# Editing a nanobody against a Bacteroidota Fe/B12-binding protein

## The starting design

The starting design is a 114-residue nanobody modelled against an Fe/B12 periplasmic-binding domain-containing protein from Bacteroidota, possibly just one domain of it. Structures and effects on binding are a prediction model's presumably reasonable guesses, not measurements.

Target: MLSEIVSPNPEAPVMVIFGGSPIRRAEVLNLIKSIDADITAYGVLSQEEGLQLLQSLPLVSLVLIGGRYTEDQRFAIKQFIADKLPHTAVTEPGWAYTYNDENIKKDLTKKLAEKMIIRNINNKTK

Starting nanobody: DVQLQESGGGLVQAGGSLRLSCAASGSISGFYLIGWWRQAPGKEREFVARIAGSFIISLADSVKGRFTISIDSAENTLALQMNRLKPEDTAVYYCFARSESSYWGQGTQVTVSS

Numbering runs sequentially along each chain, not by an antibody scheme. The nanobody's CDR2 lies against the target's strand residue Tyr42 and a helix bearing Gln52, Leu53 and Ser56. CDR1 meets the target loop at Pro58 and Leu59. Framework residues Trp37, Phe47 and Trp104, together with CDR3, cover the target's N-terminal loop from Val6 to Glu11.

Each mutant is made from, and compared with, the parent sequence, meaning the best design so far. All edits are in the nanobody.

## The CDR loops across the site

Ser99 to Pro, in CDR3, is predicted to diminish binding sharply. The serine only grazes the target's Leu59, yet the mutant cannot be placed reliably on the target. Lost contact explains little here; proline may force the loop into an unsuitable shape.

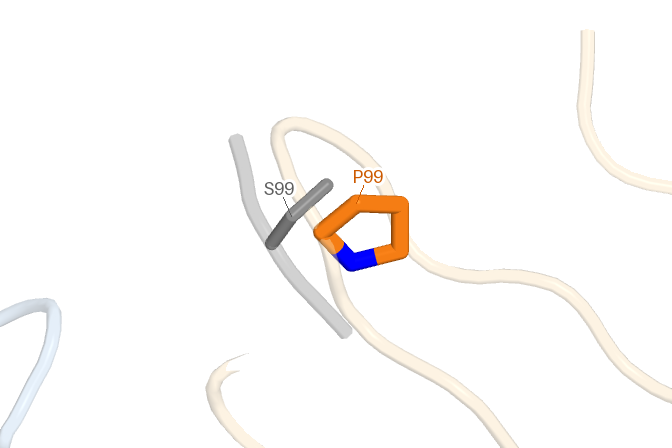
Ser99 to Pro, with the old side chain gray and the new one orange; target residues, blue in these close-ups, are too distant to appear. Here and below, any dashes link polar atoms that lie close in one sampled model; the text goes by what most predictions agree on, which may be fewer bonds.

The mutant with Tyr32 to Glu, Phe55 to Tyr and Ser58 to Tyr greatly underperforms in silico. In the parent sequence, Tyr32 rests on the target's Pro58 and Leu59, Phe55 lies on its helix, and Ser58 hydrogen-bonds to its Glu4. No dependable complex emerges. A charge beside the nonpolar proline and leucine may be costly, although no edit is tested alone.

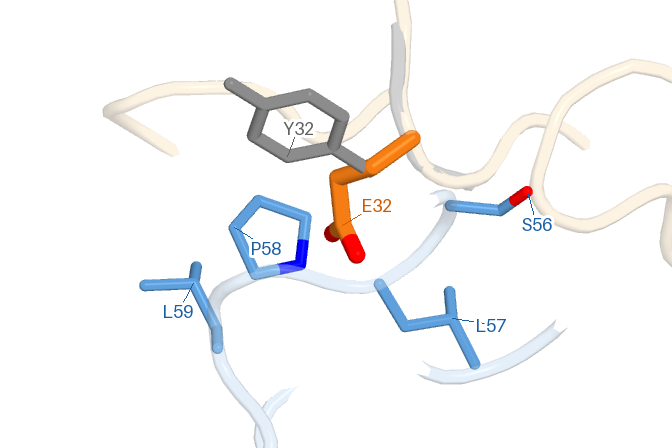
Tyr32 to Glu, overlaid on the parent's pose, near target Ser56, Leu57, Pro58 and Leu59.

Predicted binding is far weaker with Arg50 to Phe, Ser58 to Arg and Arg98 to Gly, and the docking becomes uncertain. Phenylalanine cannot reproduce Arg50's hydrogen bond to the target's Tyr42, and glycine has no side chain to replace Arg98 against target Leu59. Arginine at 58 could in principle pair with target Glu4, but the combination shows no benefit.

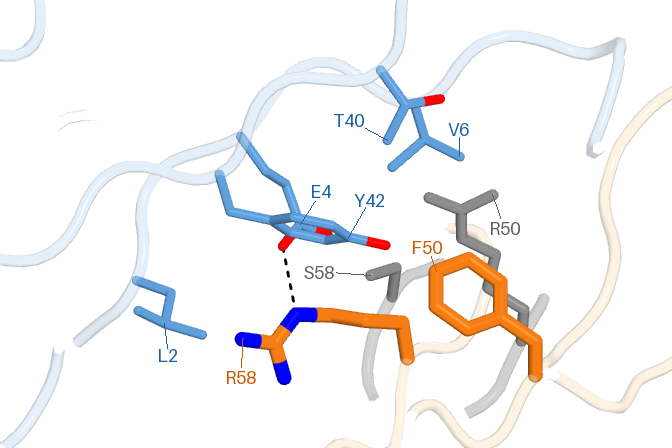
Arg50 to Phe and Ser58 to Arg near target Glu4, Val6 and Tyr42.

Tyr32 to Asp, Ile56 to Leu and Phe96 to Ser together make a much poorer predicted binder, with no settled position. The original residues cover nonpolar surfaces of the target: Pro58 and Leu59 for Tyr32; Leu2, Tyr42 and Leu53 for Ile56; Pro10 for Phe96. Replacing both rings with small polar groups probably leaves too little packing.

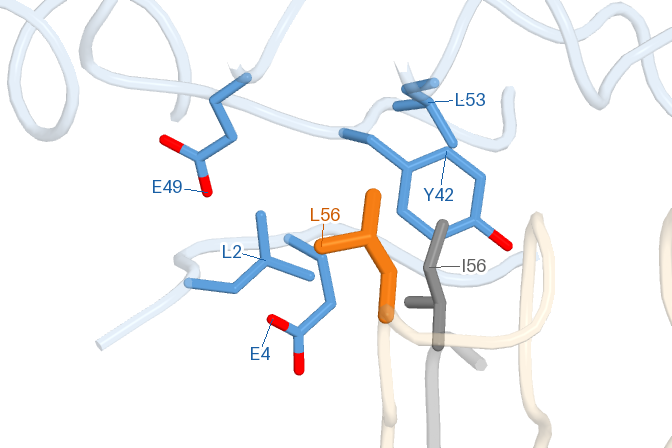
Ile56 to Leu among target Leu2, Tyr42 and Leu53.

Combining Tyr32 to Ile, Arg50 to Trp and Ile56 to Val is expected to reduce affinity greatly. The model finds no convincing arrangement, although all the new side chains are hydrophobic. Shape may be the problem: rigid tryptophan replaces a flexible residue beside the target's Val6 and Tyr42, while the other positions shrink.

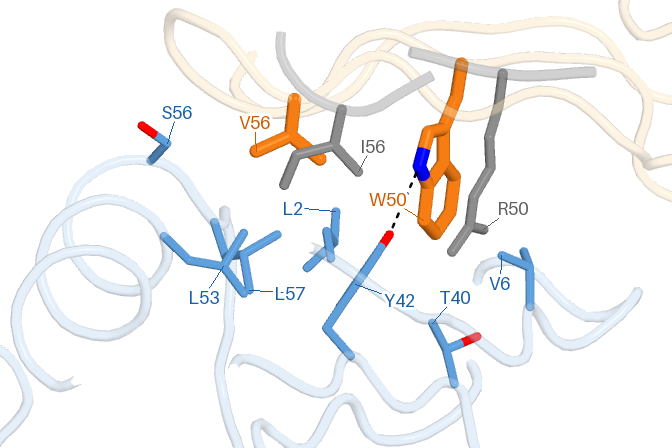
Arg50 to Trp and Ile56 to Val near target Leu2, Val6, Tyr42 and Leu53.

A mutant carrying Arg50 to Tyr, Ala52 to Trp, Ser58 to Tyr and Ser102 to Tyr falls far behind in predicted binding. Its placement is unreliable. Large rings replace a methyl group against the target's Leu57 and the residues that hydrogen-bond to its Tyr42, Glu4 and Glu11, so crowding is a plausible cause.

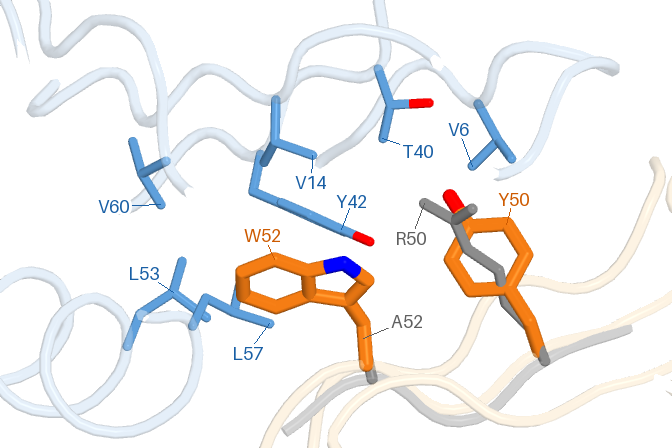
Arg50 to Tyr and Ala52 to Trp, overlaid on the parent's pose, near target Val6, Tyr42, Leu53 and Leu57.

## Contacts with the target's Leu57 and Pro10

Ala52 to Leu alone is predicted to diminish binding severely. Alanine sits against the target's Leu57, whereas the leucine mutant has no well-defined docking. Both side chains are nonpolar, which suggests that this spot lacks room for the larger one.

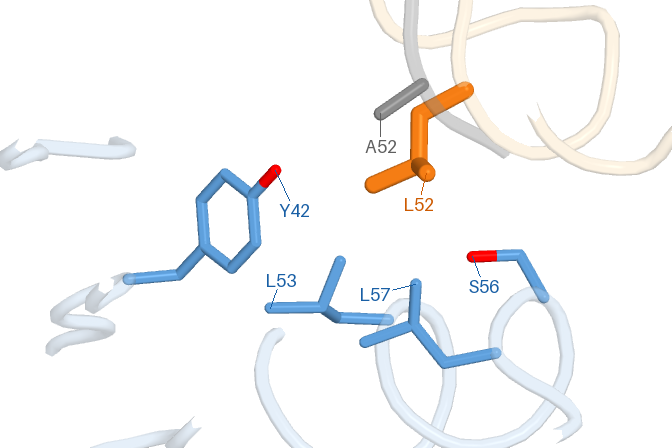
Ala52 to Leu near target Tyr42, Leu53, Ser56 and Leu57.

With Phe96 to Leu, predicted binding is much weaker. Phe96 joins Trp37 and Trp104 around the target's Pro10, and without it the complex becomes doubtful. Proline packs well against aromatic faces, and leucine probably cannot supply that flat surface. The starting design remains the parent sequence.

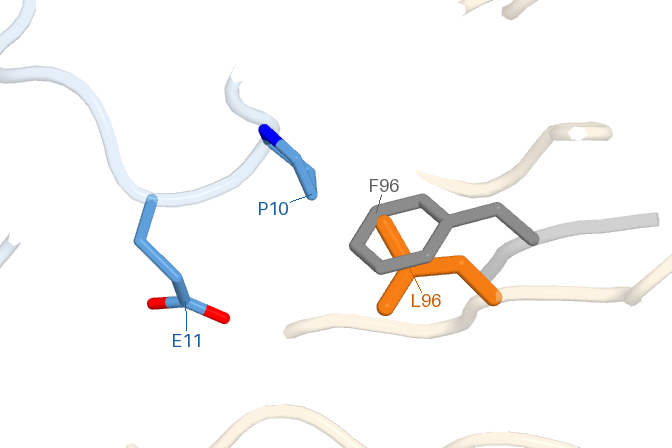
Phe96 to Leu beside target Pro10 and Glu11.

## CDR2 along the target's helix and strand

The mutant with Phe55 to Tyr, Leu59 to Tyr and Ser99 to Gly outperforms the parent sequence in silico and takes its place. Tyr55 keeps the contacts with the target's Gln52 and Ser56 and adds Leu53. The nanobody's Tyr59 and Gly99 make no persistent contact, where their predecessors only brushed the target. Broader helix coverage may help, but indirect effects of the other edits are also possible.

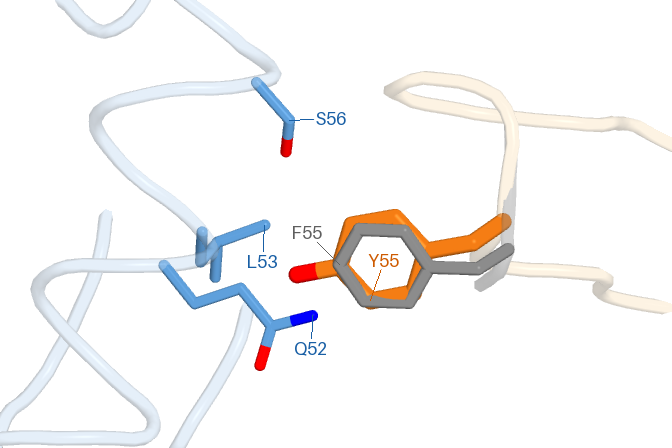
Phe55 to Tyr beside target Gln52, Leu53 and Ser56.

Arg50 to Lys, Ala52 to Pro and Ile56 to Asn are together expected to reduce affinity sharply. No trustworthy complex is predicted. Proline may distort CDR2 beside the target's Leu57, and polar asparagine seems ill suited to Ile56's place against target Leu2, Tyr42 and Leu53. Lysine's effect on the Tyr42 hydrogen bond cannot be read.

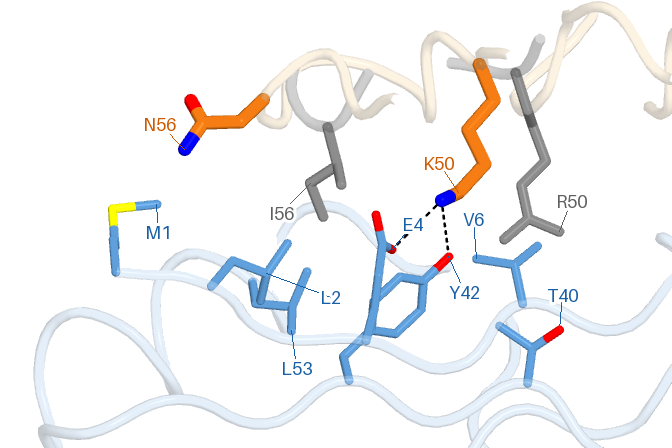
Arg50 to Lys and Ile56 to Asn near target Leu2, Val6, Tyr42 and Leu53.

Arg50 to Asn is predicted to boost binding, and this edit is carried forward. Asparagine gives up the hydrogen bond to the target's Tyr42 and only skims that residue and Val6. Meanwhile, the nanobody's Ser58 gains packing on target Glu4, and Tyr55 loses it on target Leu53. These contacts do not clearly explain the gain; a short, neutral side chain may be easier to bury.

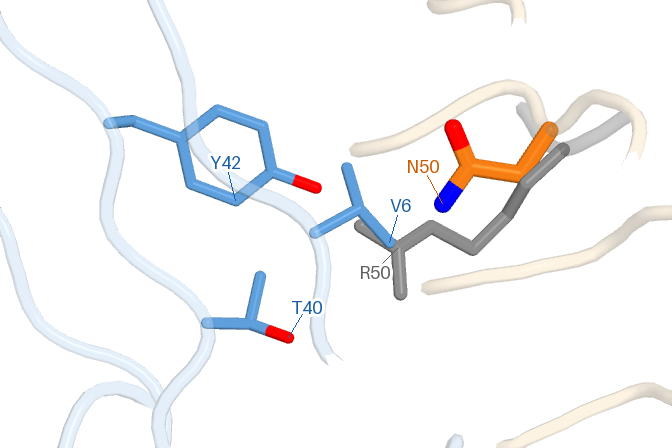
Arg50 to Asn near target Val6, Thr40 and Tyr42.

Ala52 to Ser, Tyr55 to Phe and Tyr59 to Leu yield a far poorer predicted binder, with an uncertain orientation. The latter two edits restore residues that the starting design accommodates. Suspicion therefore falls on serine, which puts a hydroxyl where alanine meets the target's Leu57, though the reversions may contribute.

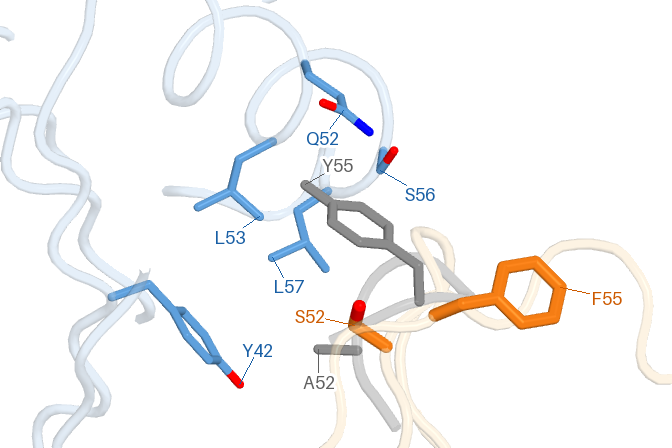
Tyr55 to Phe and Ala52 to Ser, overlaid on the parent's pose, near target Gln52, Leu53, Ser56 and Leu57.

Predicted binding is stronger with Gly30 to Ser, Tyr55 to Phe, Ile56 to Tyr and Gly99 to Ser, and this mutant becomes the parent sequence. Tyr56 retains packing on the target's Tyr42 and Leu53, trades Leu2 for Glu4 and Gly43, and hydrogen-bonds to the backbone of Ser3 and Gly43. Phe55 lies on target Gln52 and Leu53, leaving Ser56, while positions 30 and 99 still lack lasting contacts.

Elsewhere, Asn50 now hydrogen-bonds to the target's Tyr42, Leu33 shifts from target Leu59 to Tyr42, and Phe96 loses contact with target Glu11. Tyr56, which combines a packing ring with a polar tip, is the likeliest contributor, but its effect is not isolated.

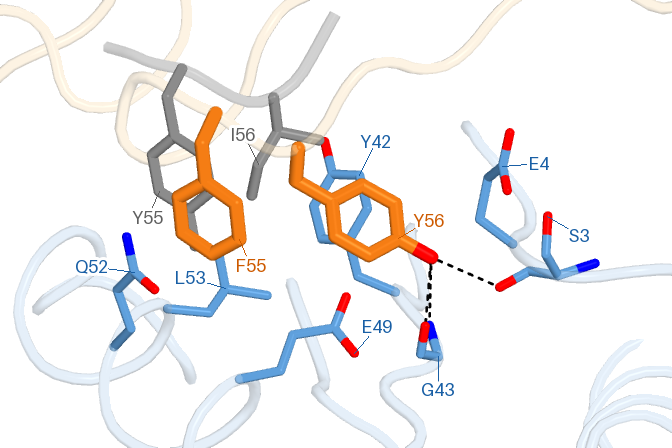
Ile56 to Tyr and Tyr55 to Phe near target Ser3, Glu4, Tyr42, Gly43, Gln52 and Leu53.

## Around the target's Leu57 to Leu59 loop

The mutant with Tyr32 to Phe, Leu33 to Ile, Phe55 to His and Arg98 to Lys underperforms in silico. Phe32 and His55 keep their predecessors' partners. Ile33 holds the target's Leu57 but exchanges Tyr42 for Leu59. Lys98 preserves the salt bridge to target Glu11 and packing on Leu59, yet lacks arginine's hydrogen bond to the Pro10 backbone. Either lost contact could account for the decline.

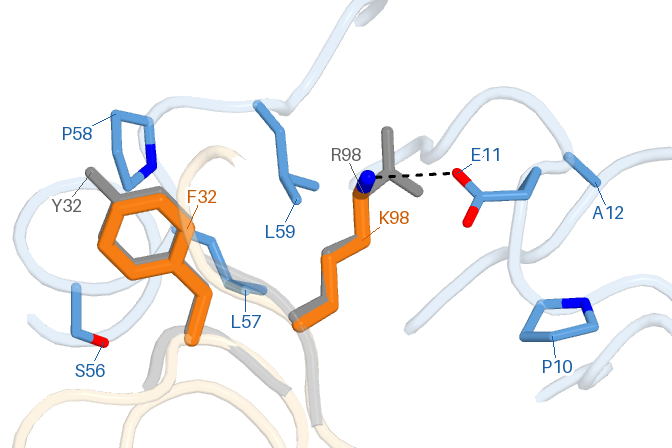
Arg98 to Lys and Tyr32 to Phe near target Pro10, Glu11, Pro58 and Leu59.

Leu33 to Tyr is expected to reduce affinity substantially. Leucine packs against the target's Tyr42 and Leu57, whereas tyrosine leaves both and meets Pro10. The nanobody's Tyr56 also loses its packing on target Gly43. The ring is apparently too large for leucine's niche.

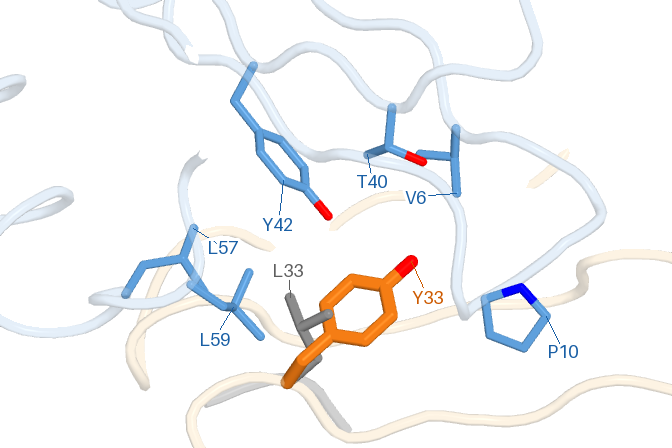
Leu33 to Tyr near target Pro10, Tyr42, Leu57 and Leu59.

Gly53 to Leu, in CDR2, gives a much poorer predicted binder. Glycine lies in light contact with the target's Leu53, Ser56 and Leu57, and the mutant has no reliable docking. A side chain here may collide with the end of the helix.

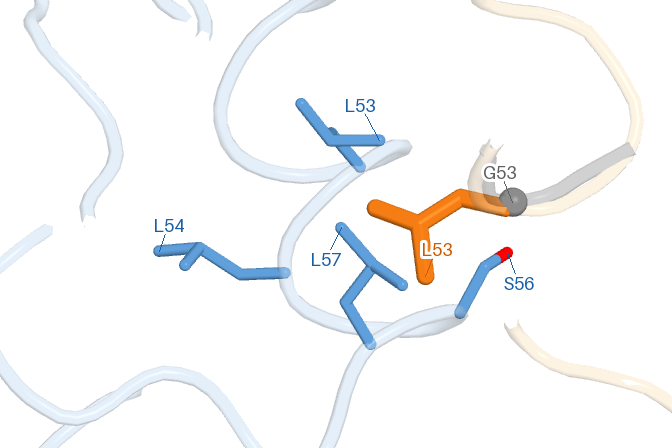
Gly53 to Leu, overlaid on the parent's pose, near target Leu53, Ser56 and Leu57.

Gly53 to Asn also makes predicted binding far weaker, again without a well-defined complex. Since polar and nonpolar replacements fare alike, the position probably depends on glycine's small size or backbone freedom.

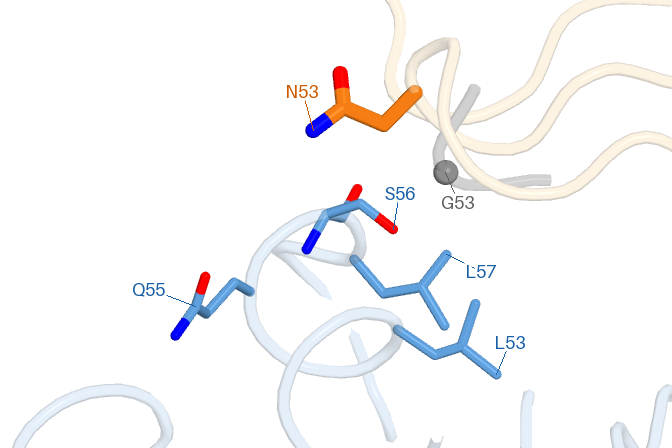
Gly53 to Asn near target Leu53, Gln55, Ser56 and Leu57.

## The final design

The best design is the mutant that introduces Tyr56. Relative to the start, it carries Gly30 to Ser, Arg50 to Asn, Ile56 to Tyr and Leu59 to Tyr; positions 55 and 99 have returned to their original residues. Its predicted binding is far stronger, and its interface is modelled with confidence.

Final nanobody: DVQLQESGGGLVQAGGSLRLSCAASGSISSFYLIGWWRQAPGKEREFVANIAGSFYISYADSVKGRFTISIDSAENTLALQMNRLKPEDTAVYYCFARSESSYWGQGTQVTVSS

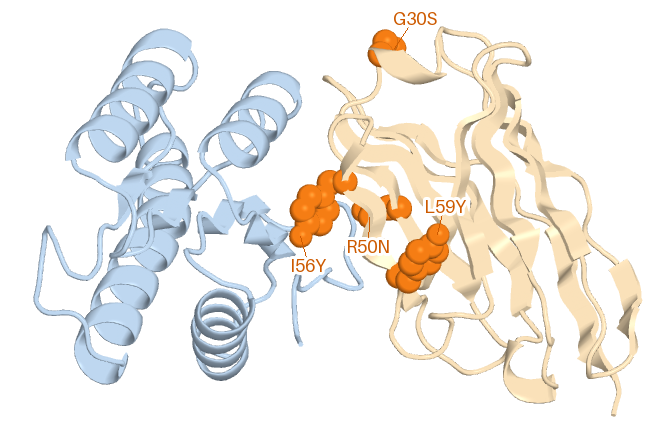
The final complex, with the target pale blue, the nanobody pale orange and side chains that differ from the start as orange spheres.

## What the target wants

Around the target's Tyr42 and Leu57, the predictions favor a close fit: leucine at nanobody position 33, short neutral asparagine at 50, alanine at 52 and glycine at 53. An aromatic residue at 55 covers the helix. Tyrosine at 56 appears to suit the exposed backbone of target Ser3 and Gly43, with Ser58 hydrogen-bonding to Glu4 nearby.

The target's prolines appear to favor aromatic partners. Phe96, Trp37 and Trp104 surround Pro10, and Tyr32 covers Pro58 and Leu59, while Phe47 rests on neighboring Val6. The tryptophans and Phe47 are never edited, so their role is inferred from contacts. Target Glu11 pairs with Arg98 and Ser102.

The clearest things to avoid, each predicted to weaken binding on its own, are extra bulk at 33, 52 or 53, loss of the ring at 96, and proline at 99. Acidic residues at 32, aromatics at 50 and large residues at 58 also look unfavorable, though only in combination with other edits.